Side-chain variants of a nanobody against 2-phosphoglycerate kinase

The starting design was a 124-residue nanobody (VHH), modelled against the C-terminal helix and a neighbouring strand of 2-phosphoglycerate kinase from Hyphomicrobiales. Nothing was measured in the laboratory: all structures and effects on binding were computed.

Target sequence: MAAKIVLIGGTSHAGKSTLAADIAMRLGWRCLSTDSLARHPGRPWQTAPHVVPPHVVEHYRDLELNALMQSVLRHYDSMWDVHILPLIERETELVMEGSALLPDTVAPLLCDHVRAVWLVASDAVIEHRMKAESDYALRDDDGRLLIDKFLSRALAFNRFIADEVARLKLVKIDIDLDGDGDDLSLRVLEWLRISD

Starting nanobody: QVQLVESGGGMVQPGGSLRLSCAASGFTVSKYVMSWVRRAPGKGPEWVSTILASDGWVSYADSVKGRFTISRDNAKNTLYLQMNSLKPEDTALYYCTAFKVKIEPGTVTESRYWGQGTQVTVSS

Residues were numbered sequentially along each chain, not by an antibody scheme. The nanobody's CDR2 loop covered target Glu190 and Arg193 on the helix, while its framework residue Trp47 met target Arg26. CDR3 lay across target Asp183, Arg187 and Trp191 and formed backbone hydrogen bonds with target Leu170 and Lys172. Each step edited the running best, initially the starting design, and was compared with it.

Step 1. V33N put a polar amide in place of a CDR1 valine that rested against target Glu190. Predicted affinity was lower, and the edit was dropped. The variant could not be placed reliably on the target. Asparagine may have lost the valine's compact fit without gaining a hydrogen bond to repay its burial.

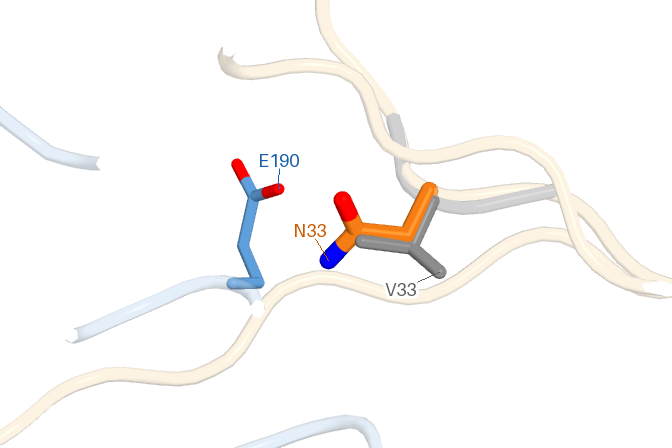
V33N laid onto the earlier design's pose, with the old side chain in gray, the new one in orange and target Glu190 in blue. Each close-up shows one of several predicted models, with close polar atoms joined by dashes; the text counts only contacts that most of the models share.

Step 2. S54D/V101I changed CDR2 Ser54, which hydrogen-bonded to target Glu190 and touched Arg193, and CDR3 Val101, which lay against target Arg187 and Glu190. The pair lowered predicted affinity and was set aside. Its binding geometry was uncertain. Charge repulsion between the aspartate and target Glu190, or crowding by isoleucine, could have been responsible, but this step did not separate them.

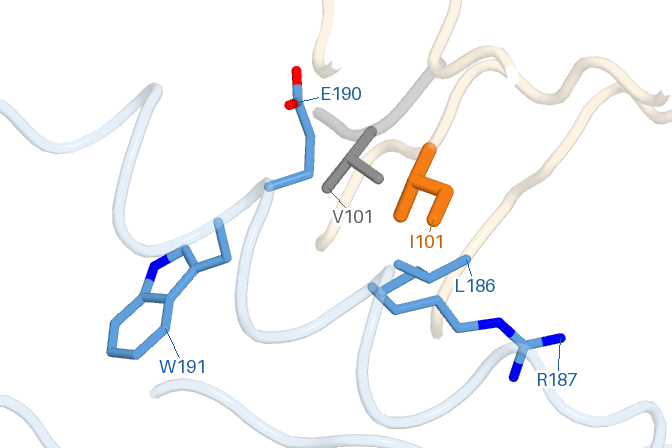
The V101I edit among target Leu186, Arg187, Glu190 and Trp191.

Step 3. V101T exchanged a methyl group for a hydroxyl on the valine beside target Arg187 and Glu190. The result was lower predicted affinity, so valine stayed. No dependable complex emerged. Because the two residues are similar in shape, polarity was the likely cause: the hydrocarbon stems of charged target side chains can form a nonpolar surface.

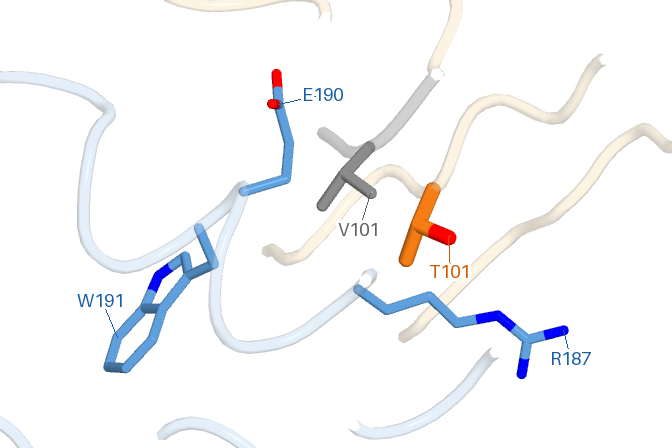
V101T beside target Arg187, Glu190 and Trp191.

Step 4. R112K replaced the CDR3 arginine that formed a salt bridge with target Asp183. Predicted affinity was much higher, and the variant became the running best. Binder Lys112 kept the salt bridge and also settled against the aspartate. Its smaller charged group probably fitted this site more closely than the broad guanidinium of arginine.

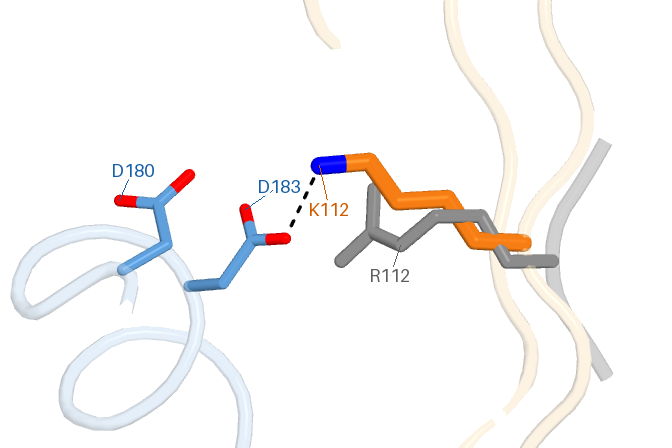
R112K with target Asp180 and Asp183.

Step 5. S54Y placed an aromatic ring where the CDR2 serine had hydrogen-bonded to target Glu190 and touched Arg193. This gave a far lower predicted affinity, and serine was retained. With no trustworthy placement, new contacts could not be assigned. The rigid ring may have been too bulky so close to the target helix.

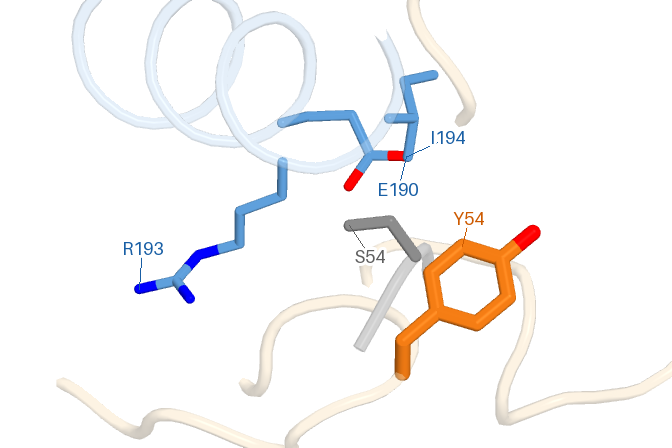
S54Y near target Glu190, Arg193 and Ile194.

Step 6. T50V/W57D altered CDR2 at Thr50, which touched target Leu186, and Trp57, which lay against target Arg26 and Arg193. Predicted affinity came out much lower, and neither edit was kept. The model found no convincing arrangement. An aspartate, despite its complementary charge, may have been a poor substitute for a broad ring against the arginines, although loss of the threonine hydroxyl could also have contributed.

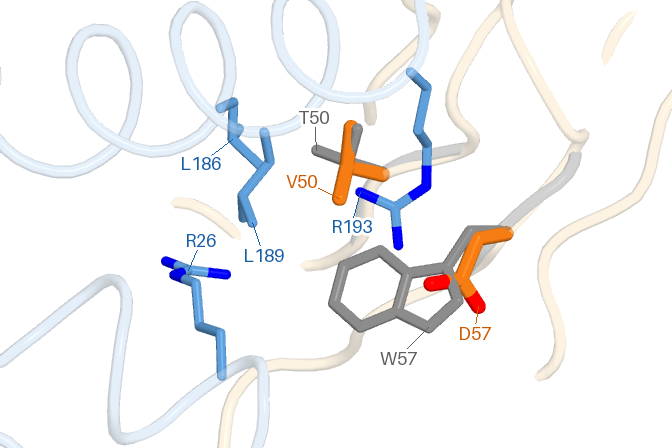
T50V/W57D laid onto the earlier design's pose, with target Arg26, Leu186, Leu189 and Arg193.

Step 7. E110S removed a CDR3 glutamate that leaned on target Arg187 and formed a salt bridge with it. The variant had higher predicted affinity and took over as the running best. Binder Ser110 hydrogen-bonded to the same arginine, binder Gly106 gained a backbone hydrogen bond with target Lys172, and binder Val108 reached target Trp191. The smaller, neutral residue seemed to let CDR3 seat more closely, outweighing the lost salt bridge.

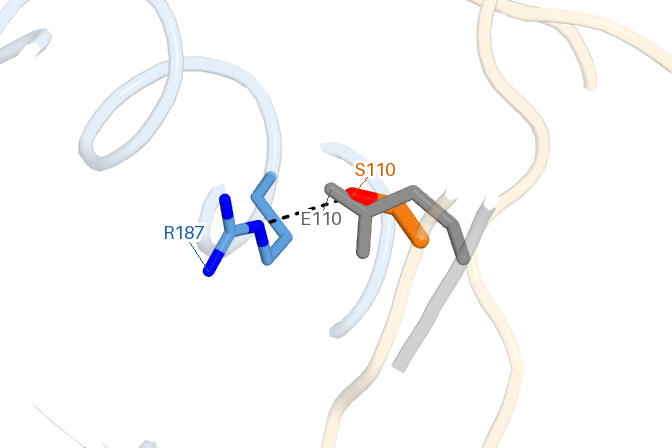
E110S next to target Arg187.

Step 8. D55E added a methylene to the CDR2 aspartate that lay against target Arg193 in a salt bridge. Although the charge was preserved, predicted affinity was far lower, and the edit was discarded. The variant's position on the target was unresolved. The pairing with arginine plausibly depended on the short reach of aspartate as well as its charge.

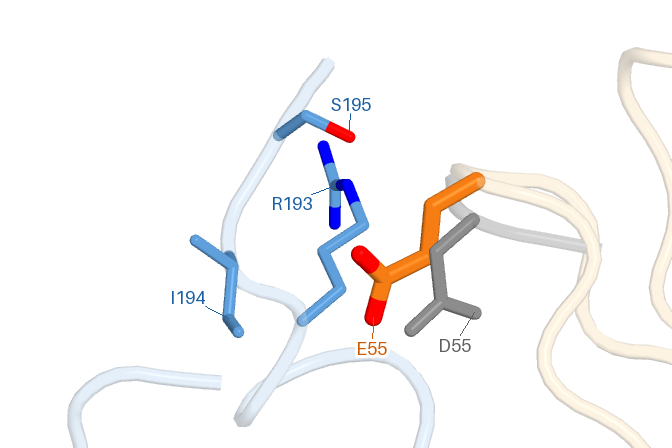
D55E with target Arg193, Ile194 and Ser195.

Step 9. S54D, now made alone, replaced the serine whose backbone and side chain hydrogen-bonded to target Glu190. A much lower predicted affinity left the running best unchanged. No reliable structure was obtained, but a carboxylate beside that glutamate would be expected to repel it. The same effect may have operated in step 2, on a different background.

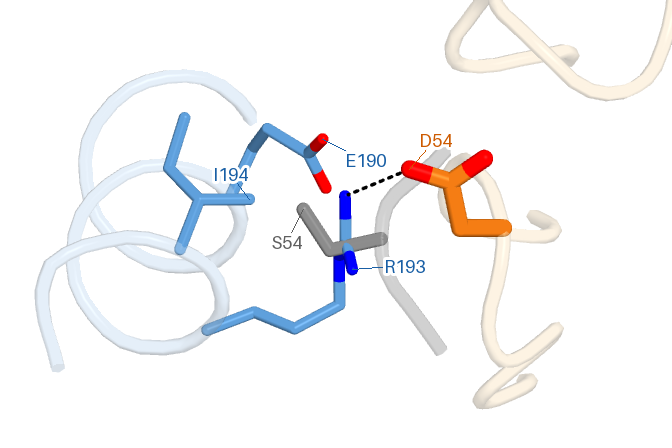
S54D near target Glu190, Arg193 and Ile194.

Step 10. I103M substituted a longer, flexible side chain for the CDR3 isoleucine touching target Trp191. Predicted affinity was essentially unchanged, and the edit was not carried forward. Methionine kept that contact and also reached target Val171. The added contact may have been offset by the cost of ordering a flexible chain.

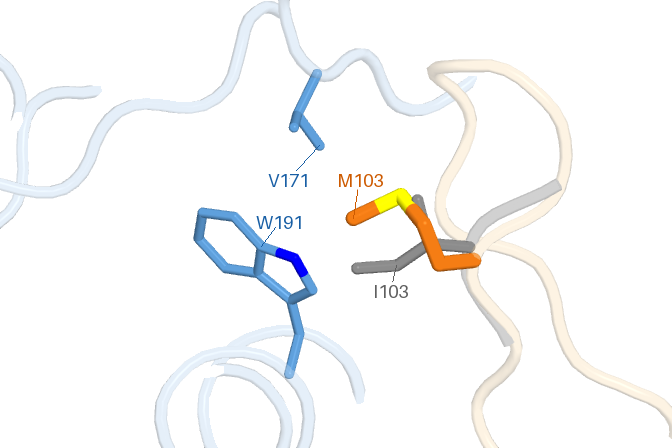
I103M with target Val171 and Trp191.

Step 11. V108L enlarged a CDR3 valine that contacted target Ile173, Arg187 and Trp191 while its backbone paired with target Lys172. Predicted affinity was higher, making this the running best. Leucine preserved those interactions, reached target Val188 and added a backbone hydrogen bond to target Arg187, while binder Val101 lost touch with target Ile194. The extra carbon probably filled the largely hydrophobic pocket between strand and helix more completely.

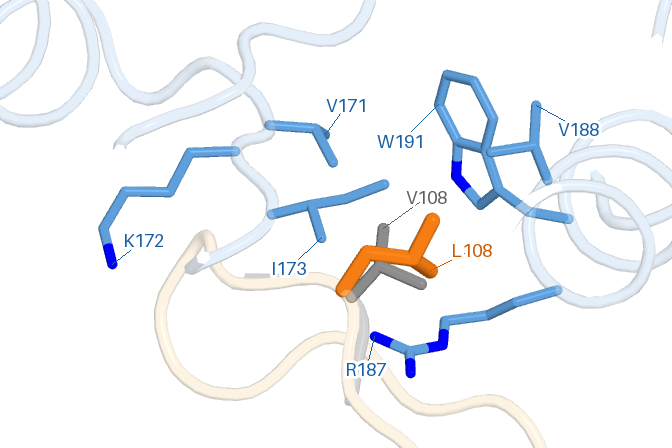
V108L among target Lys172, Ile173, Arg187, Val188 and Trp191.

Step 12. L108W put tryptophan at the same site, where leucine touched target Ile173, Arg187, Val188 and Trp191. The larger residue lowered predicted affinity, so leucine remained. The ring additionally reached target Val171 and Leu184, and binder Val101 and Ile103 met target Ile194. However, the hydrogen bonds from binder positions 106 to 108 to target Lys172 disappeared, as did the backbone bond to target Arg187. Tryptophan apparently overfilled the pocket and pried the loop off the strand.

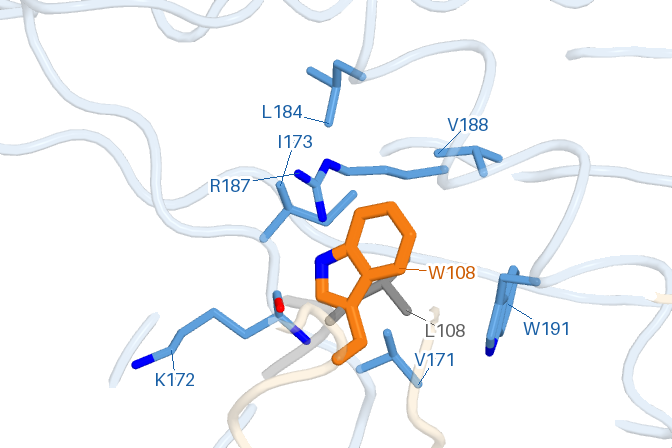
L108W among target Val171, Lys172, Ile173, Leu184, Arg187, Val188 and Trp191.

Step 13. V101Y/K112D enlarged the valine lying against target Arg187, Glu190 and Trp191 and reversed the charge of the lysine paired with target Asp183. Together the edits gave far lower predicted affinity and were rejected. The complex could not be modelled with confidence. Crowding by tyrosine and repulsion between the aspartates were both plausible, and their shares could not be told apart.

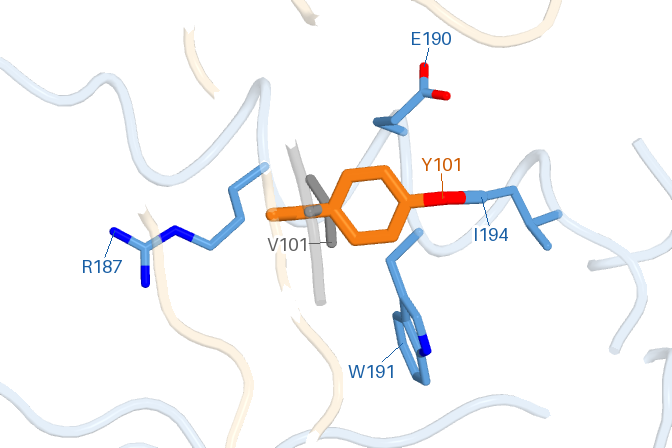
The V101Y edit beside target Arg187, Glu190, Trp191 and Ile194.

Step 14. D55F exchanged the aspartate salt-bridged to target Arg193 for an uncharged ring. Predicted affinity was much lower, and aspartate was kept. Phenylalanine touched target Met1 instead of the arginine, and binder Leu52 lost contact with target Glu190. Taken with D55E, this suggested that the position needed both a negative charge and a short side chain.

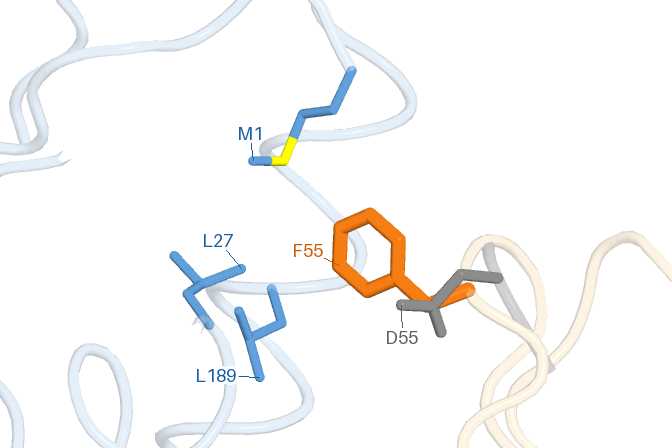
D55F, with the old binder laid onto the new pose, near target Met1, Leu27 and Leu189.

Step 15. T50W introduced a large ring at the CDR2 threonine touching target Leu186. The variant was lower in predicted affinity and was not adopted. Tryptophan spanned target Arg26, Leu186 and Leu189, and binder Trp57 reached target Leu27, but binder Ser110 lost its hydrogen bond to target Arg187. The added bulk may have shifted the nanobody at the expense of CDR3.

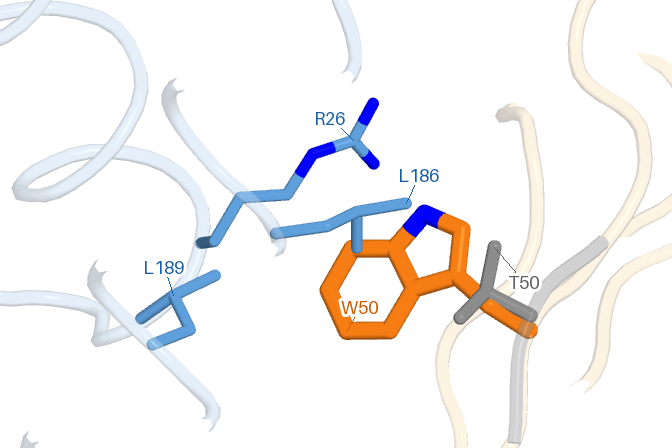
T50W against target Arg26, Leu186 and Leu189.

Step 16. S54M replaced the serine hydrogen-bonded to target Glu190 with a flexible, nonpolar residue. Predicted affinity stayed about level, and the running best stood. Methionine kept the backbone hydrogen bond and lay along target Glu190, Arg193 and Ile194, while binder Val101 parted from target Trp191. The new packing probably compensated for the missing hydroxyl, which implied that tyrosine and aspartate had suffered mainly from shape and charge, respectively.

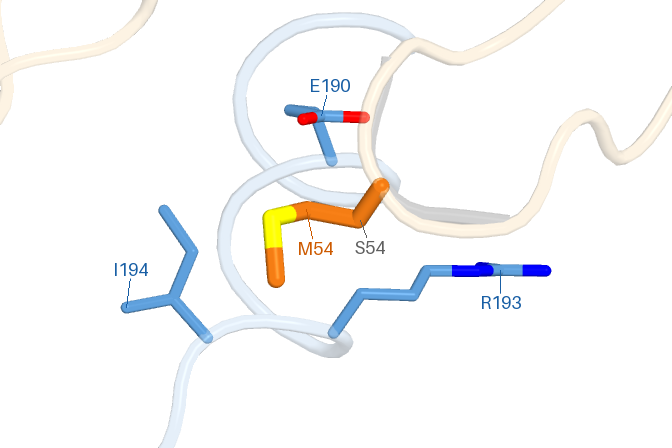
S54M alongside target Glu190, Arg193 and Ile194.

Step 17. F99L/I103L changed CDR3 at Phe99, which contacted target Asp183, Leu186 and Arg187, and Ile103, which touched target Trp191. Predicted affinity was higher, and both edits were kept. Binder Leu99 retained target Asp183 and Leu186 but not Arg187, and binder Leu103 switched to target Val171. Elsewhere, binder Trp57 gained target Leu27 and binder Val101 lost target Trp191. These contacts did not clearly explain the gain, and neither edit could be credited alone.

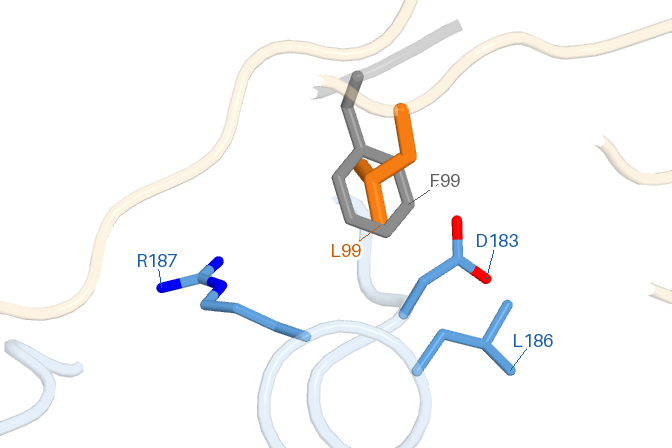
The F99L edit with target Asp183, Leu186 and Arg187.

The best design overall carried F99L/I103L/V108L/E110S/R112K. Its predicted affinity was far higher than that of the starting design, and its interface was modelled with confidence.

Final nanobody: QVQLVESGGGMVQPGGSLRLSCAASGFTVSKYVMSWVRRAPGKGPEWVSTILASDGWVSYADSVKGRFTISRDNAKNTLYLQMNSLKPEDTALYYCTALKVKLEPGTLTSSKYWGQGTQVTVSS

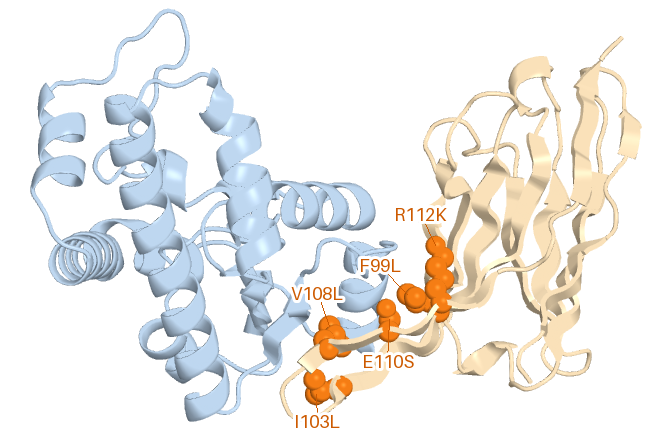
The whole final complex, with the target in pale blue, the binder in pale orange and side chains that differ from the start as orange spheres.

In CDR2, the predictions favored hydrogen bonds from binder Ala53 and Ser54 to target Glu190, and a short acidic residue, Asp55, paired with target Arg193. Binder position 54 accepted a small or flexible neutral side chain. Threonine was preferred to tryptophan at binder position 50, and the aromatic Trp57 stayed against target Arg26 and Arg193, although it was never varied alone.

In CDR3, the predictions favored backbone pairing with target Lys172, with leucine at binder position 108 filling the pocket lined by target Ile173, Val188 and Trp191. They preferred a small polar serine at binder position 110 facing target Arg187, and lysine at 112 facing target Asp183. Compact, nonpolar valines suited binder positions 33 and 101, and leucines at 99 and 103 were favored as a pair.

The changes to avoid in the binder, according to the predictions, were polar replacements at 33 or 101, an acid or a rigid ring at 54, a longer acid or an aromatic residue at 55, and tryptophan at 50 or 108, where extra contact came at the cost of CDR3 hydrogen bonds.